Researcher: The target is a transposase, or possibly one domain of it, with this sequence: MDQDMVVLARVRLLSANRRVVRGAEGLWIYRLLTQVEPETYGSKLVYVLVETSASPLLRELPEQRAALLDEALEVARSLDTSNPYRAKMLARALAARRRQTTDDHPPQPQPQPRPSEERRQQTALVEEPDRHGVRDVVSG

The starting design is a 79-residue minibinder: QSLSDSDTRALKRFLLEFIIIGGEEVRKNIPVYARLFEKLFSGRPVTLTEEEIAVLRKAAKKLPAFERRVLDVLSRVSA

Modeller: Every structure and outcome here is computed, with effects judged by a predicted interface score, and none is confirmed by experiment.

Researcher: What happens with Ile21→Thr, in the binder's first helix?

Modeller: Ile21 packs against target Leu57, Leu58, Leu61 and Gln64. The mutation is predicted to impair binding severely, leaving no reliable pose. Threonine keeps the branched shape but is smaller and polar, so it probably cannot cover this leucine-rich patch.

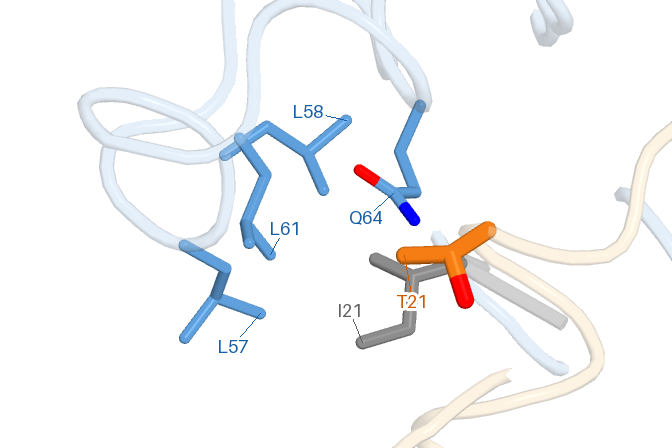
Ile21→Thr beside target Leu57, Leu58, Leu61 and Gln64, with the old side chain gray, the new one orange and target residues blue. Throughout, dashed lines are the polar contacts of just the one model drawn; a bond that most other predictions lack is treated as absent in the text.

Researcher: And Arg27→Tyr with Ile30→Val, in the second helix?

Modeller: Arg27 lies against target Arg31 and Glu71 and forms a salt bridge with Glu74, while Ile30 meets target Trp28 and Arg31. The variant is far inferior by the score, with no dependable placement. Losing the positive charge, trimming the hydrophobic side chain, or both could be responsible.

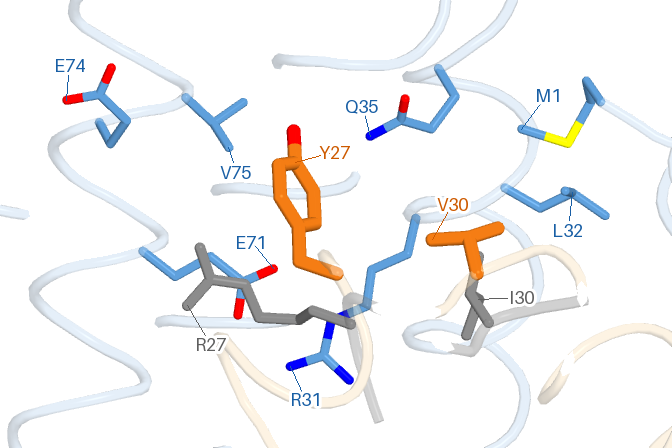
Arg27→Tyr and Ile30→Val near target Arg31, Leu32, Glu71 and Glu74.

Researcher: What about Glu38→His?

Modeller: Glu38, further along the second helix, touches target Leu8 and makes a salt bridge with Arg12. This variant outperforms the start by a wide margin in silico and becomes the best design so far. His38 keeps the Leu8 contact, but the salt bridge goes, as do contacts elsewhere with target Glu25, Leu27 and Leu58. A largely neutral ring may suit the leucine better than a carboxylate, though the contacts do not explain so large a gain.

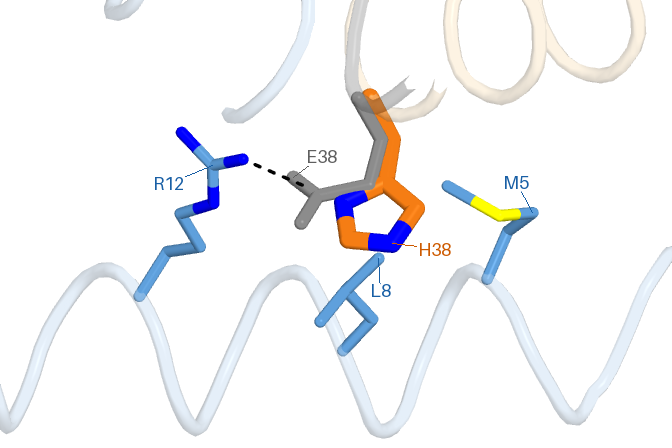
Glu38→His with target Met5, Leu8 and Arg12.

Researcher: With His38 in place, how do Val26→Ile and Phe37→Gln fare?

Modeller: Val26 only grazes target Arg31, whereas Phe37 rests on target Ala24 and Trp28. The pair is predicted to impair binding greatly, and no convincing pose emerges. Removing an aromatic ring from beside the tryptophan is a plausible cause, but the added bulk at 26 may also matter.

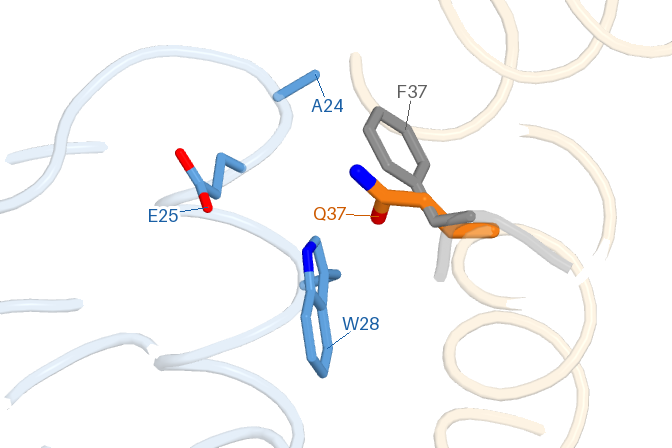
Phe37→Gln beside target Ala24, Glu25 and Trp28.

Researcher: What does Leu16→Asp do?

Modeller: Leu16, in the first helix, just brushes target Ala24. The variant underperforms in silico and is set aside. Asp16 makes the same faint contact, while the binder's Phe37 shifts from target Ala24 to Glu25. That small rearrangement offers no clear explanation.

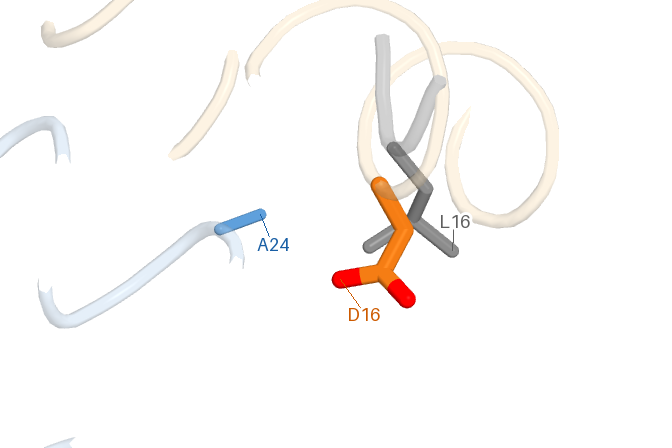
Leu16→Asp near target Ala24.

Researcher: How about Ala34→Arg together with His38→Gln?

Modeller: Ala34 sits against target Trp28, and His38 against target Leu8. By the score this is far inferior to the best design so far, and its placement is uncertain. Arginine may be too long for a spot so near the tryptophan, although the loss of His38 cannot be separated from that.

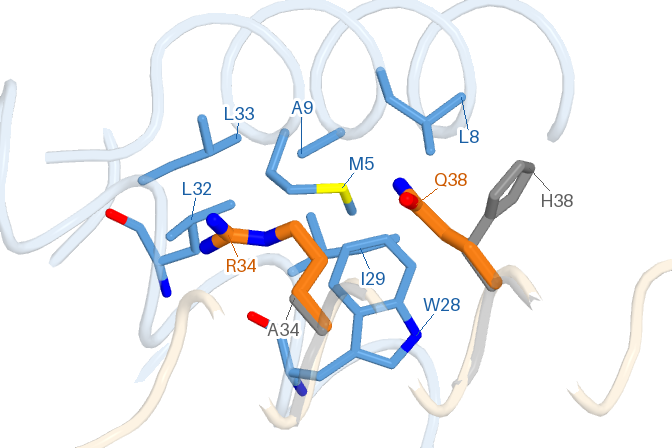
Ala34→Arg and His38→Gln, laid onto the earlier design's pose, near target Met5, Leu8, Trp28 and Leu32.

Researcher: Suppose Leu16→Asp is combined with Phe37→His.

Modeller: Leu16 has its glancing contact with target Ala24, and Phe37 packs on Ala24 and Trp28. The combination is predicted to improve binding, so both mutations are carried forward. Asp16 still hardly touches the target, but His37 lies against target Glu25 and Trp28 and hydrogen-bonds to the tryptophan. Elsewhere, binder Ile21 regains target Leu58, binder Pro31 reaches Asp2, and binder Ile19 leaves Trp28. Since Asp16 alone was unfavorable, histidine appears to make the difference in this setting, perhaps by offering a ring with polar atoms.

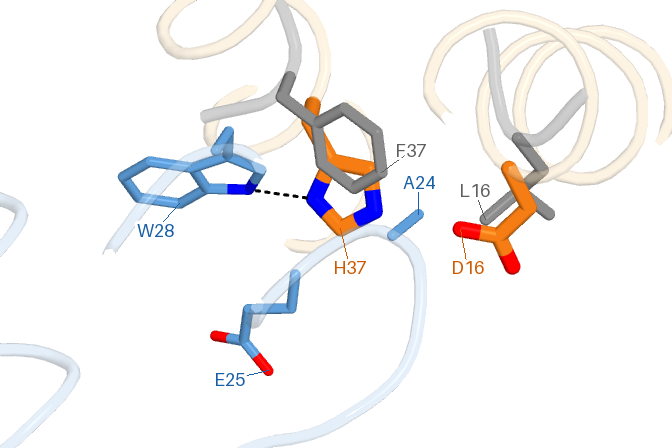
Phe37→His and Leu16→Asp with target Ala24, Glu25 and Trp28.

Researcher: From there, what of Ile20→Glu with His37→Phe?

Modeller: Ile20, in the first helix, contacts target Ala24, Thr52 and Leu57, and His37 has the Glu25 and Trp28 contacts just described. The variant underperforms badly in silico and has no trustworthy pose. Earlier designs docked with Phe37, so suspicion falls on putting a charge into the largely nonpolar site around position 20.

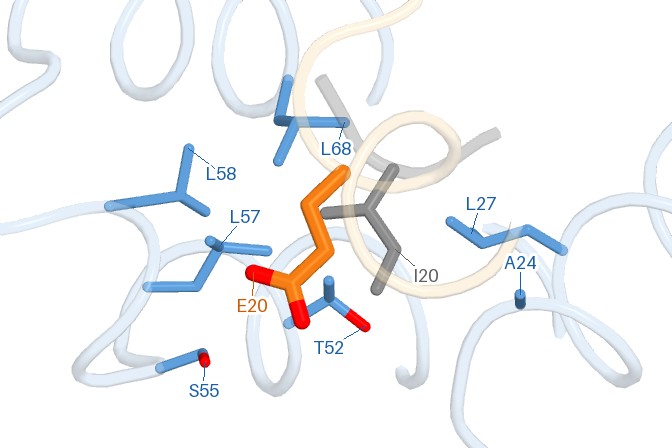
Ile20→Glu, laid onto the earlier design's pose, among target Ala24, Leu27, Thr52 and Leu57.

Researcher: Does Glu17→Asp change anything?

Modeller: Glu17, also in the first helix, leans on target Leu57. The score is essentially unchanged, and Glu17 stays. Aspartate reaches the same leucine, which suggests that this contact does not need the longer side chain.

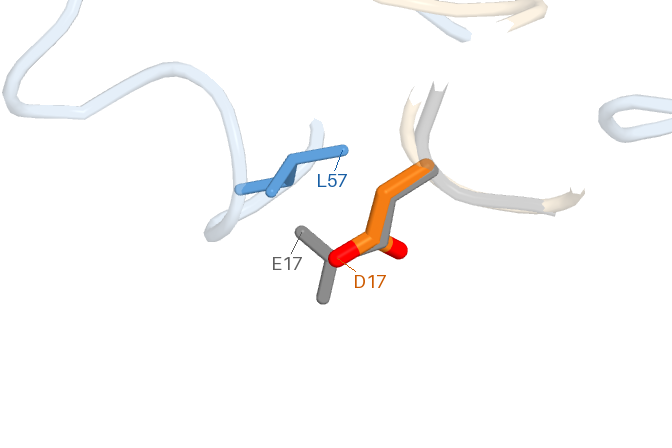
Glu17→Asp beside target Leu57.

Researcher: What comes of Leu15→Ile and Ala34→Gly?

Modeller: Leu15 has no lasting contact with the target, and Ala34 packs against target Trp28. This variant is superior by the score and becomes the best design so far. Ile15 also stays off the target, and Gly34 only skims Met5 and Trp28. Binder Ile30 loses its Trp28 contact, and His37 its hydrogen bond. These losses do not account for an improvement, and neither mutation can be credited alone.

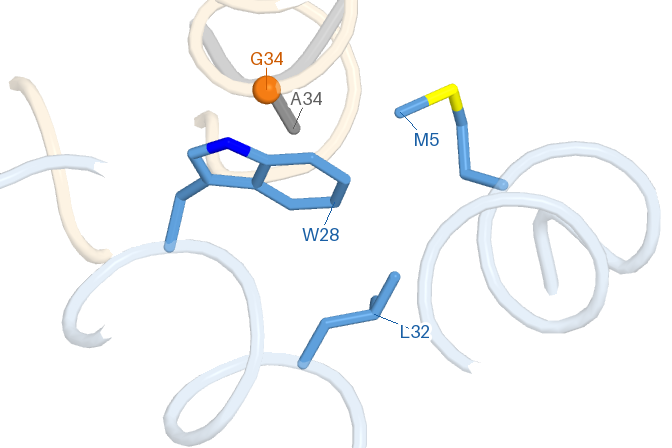
Ala34→Gly near target Met5, Trp28 and Leu32.

Researcher: On that background, how does Ile20→Val do?

Modeller: Ile20 is still against target Ala24, Thr52 and Leu57. The variant performs about equally in silico and is not adopted. Valine keeps those contacts and adds target Leu27, so a slightly smaller hydrophobic side chain seems sufficient.

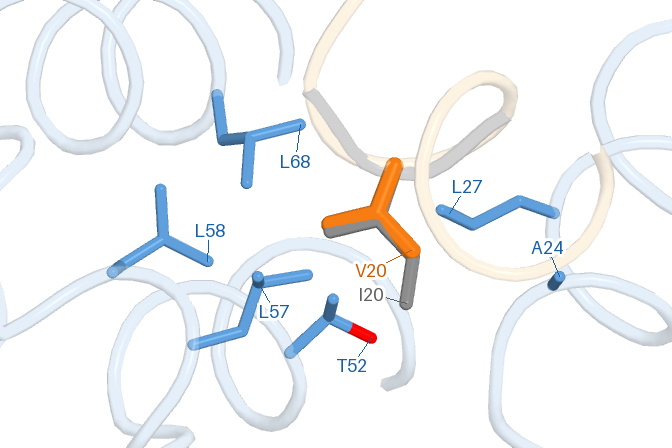
Ile20→Val among target Ala24, Leu27, Thr52 and Leu57.

Researcher: And Gly34→Glu with His37→Ile?

Modeller: Gly34 lies lightly by target Met5 and Trp28, and His37 rests on Glu25 and Trp28. Together the mutations are predicted to impair binding sharply, with no credible pose. As with arginine before, a long charged residue at 34 may crowd the tryptophan. Isoleucine also removes the ring at 37, and either could do the damage.

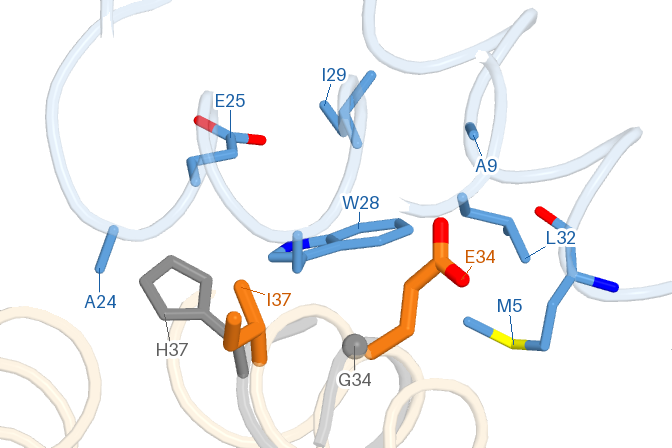
His37→Ile and Gly34→Glu, laid onto the earlier design's pose, near target Met5, Glu25, Trp28 and Leu32.

Researcher: What if Gly34→Ala is paired with Arg35→Tyr?

Modeller: Gly34 has those same light contacts, and its neighbor Arg35 packs on target Met5. Predicted binding holds about level, so neither is kept. Ala34 settles against Trp28 and Tyr35 against Met5. Binder Ile30 regains Trp28 and His37 its hydrogen bond, while binder Arg27 leaves target Arg31. Unless the mutations offset each other, either small residue serves at 34, and Met5 accepts a ring as readily as arginine's long stem.

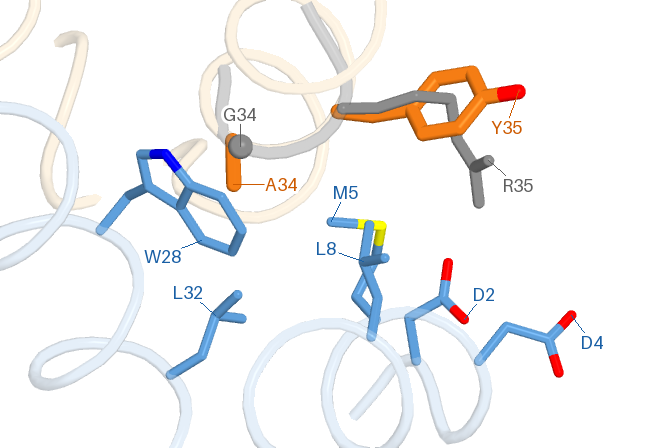
Gly34→Ala and Arg35→Tyr with target Asp2, Met5, Leu8 and Trp28.

Researcher: How does Glu17→Ser compare?

Modeller: Glu17 touches target Leu57. The variant is neither superior nor inferior by the score, and is not retained. Serine scarcely reaches the leucine, while binder Asp16 closes on target Ala24 and binder Ile19 and Ile30 meet Trp28. Neither charge nor much packing seems necessary at 17.

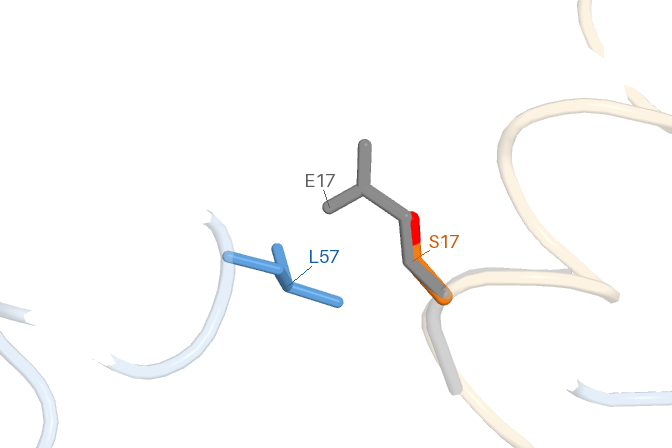
Glu17→Ser beside target Leu57.

Researcher: What about Ile21→Tyr?

Modeller: Ile21 sits among target Leu57, Leu58, Leu61 and Gln64. Tyrosine is predicted to impair binding, so isoleucine remains. Tyr21 keeps the other partners but loses Leu57, as do binder Glu17 and Ile20, and added contacts at target Ala24 and Trp28 do not compensate. The bulky ring probably pushes this part of the binder away from Leu57.

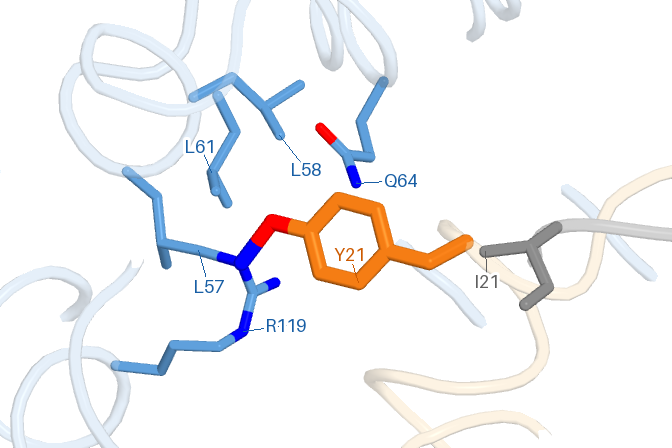
Ile21→Tyr with target Leu57, Leu58, Leu61 and Gln64.

Researcher: And Glu17→Lys alongside Ile20→Met?

Modeller: Both original residues contact target Leu57, with Ile20 also on Ala24 and Thr52. In silico the pair roughly ties with the best design so far, which stands. Lys17 brushes Leu57 and Leu61, Met20 spreads over target Gly23, Ala24, Leu27 and Thr52, and binder Ile21 loses Leu57. Methionine's new packing may make up for the looser hold on that leucine, and the charge reversal at 17 appears tolerated.

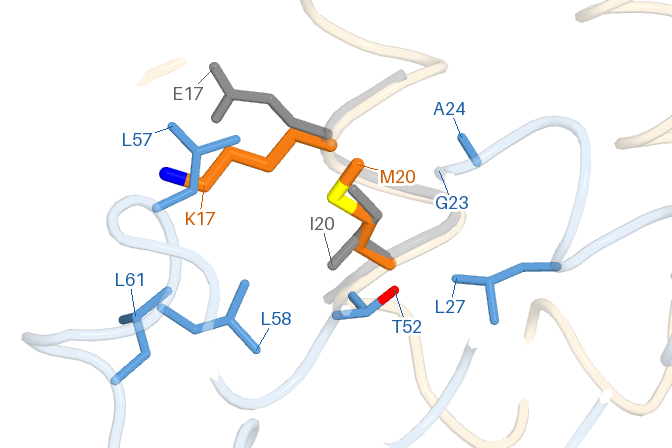
Ile20→Met and Glu17→Lys near target Gly23, Ala24, Leu27, Thr52, Leu57 and Leu61.

Researcher: What is the effect of Val26→Phe?

Modeller: Val26, in the second helix, makes only marginal contact with target Arg31. The variant is inferior by the score and is dropped. Phe26 packs against target Trp28 and Arg31, while binder Asp16 gains Ala24 and Ile19 gains Trp28. Extra contact is thus no guarantee of a better prediction. The ring may strain the fit, but the contacts do not show how.

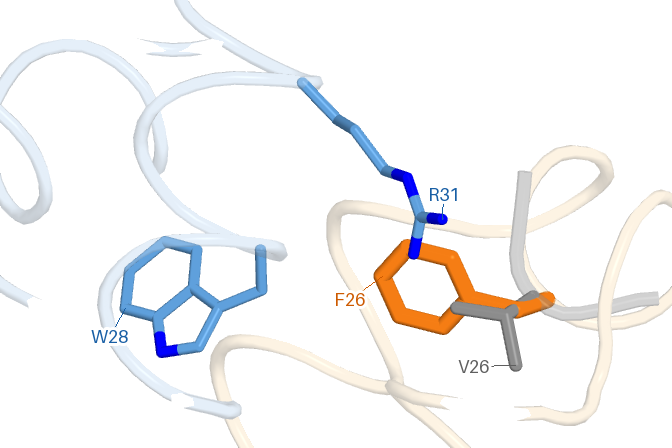
Val26→Phe beside target Trp28 and Arg31.

Researcher: What does His37→Phe do by itself?

Modeller: His37 lies on target Glu25 and Trp28. The mutation makes no appreciable difference to predicted binding, and histidine stays. Phe37 keeps both partners and adds Ala24, while binder Ile19 picks up Trp28. Either ring seems to suit this site, so histidine's earlier advantage probably depended on its surroundings. This also points to Glu20 as the trouble in the earlier pairing with Phe37, although that background differed.

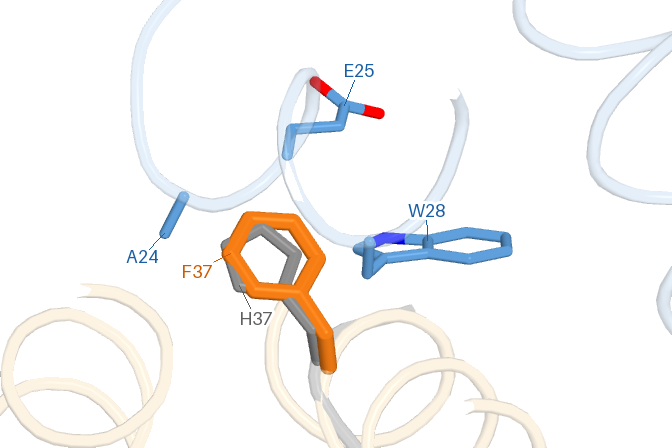
His37→Phe with target Ala24, Glu25 and Trp28.

Researcher: Which design is best overall?

Modeller: The one carrying Leu15→Ile, Leu16→Asp, Ala34→Gly, Phe37→His and Glu38→His. It is far superior to the start by the score, and its interface is predicted with confidence. Its sequence is: QSLSDSDTRALKRFIDEFIIIGGEEVRKNIPVYGRLHHKLFSGRPVTLTEEEIAVLRKAAKKLPAFERRVLDVLSRVSA

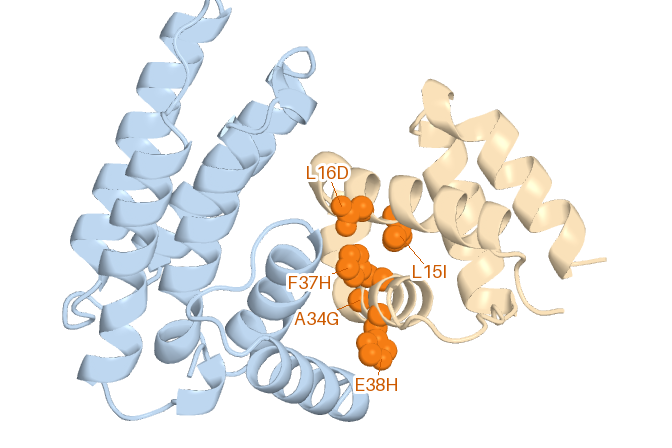
The final complex, with the target pale blue, the binder pale orange and side chains that differ from the start as orange spheres.

Researcher: So what does this target want from a binder?

Modeller: On the binder's first helix, the predictions favor hydrophobic side chains. Ile21 suits the patch of target Leu57, Leu58 and Leu61 better than a smaller polar residue or a large aromatic one. Position 20, facing target Ala24, Thr52 and Leu57, accepts isoleucine, valine and apparently methionine. Ile19 packs on target Ala24 and Leu27, with a backbone hydrogen bond to Arg31, though it was never varied. Position 17 is permissive.

On the second helix, they favor histidine at 38 against target Leu8, the clearest single gain. They also favor histidine or phenylalanine at 37 against target Trp28, with glycine or alanine nearby at 34. Binder Pro31 and Arg35 cover target Met5. Arg27, now salt-bridged to target Glu71, and Ile30, against target Arg31 and Leu32, look worth keeping, although they were only changed together.

The predictions disfavor threonine or tyrosine at 21 and phenylalanine at 26. Less certainly, because the evidence comes from paired mutations, they also argue against a negative charge at 20, long charged residues at 34, and losing the ring at 37.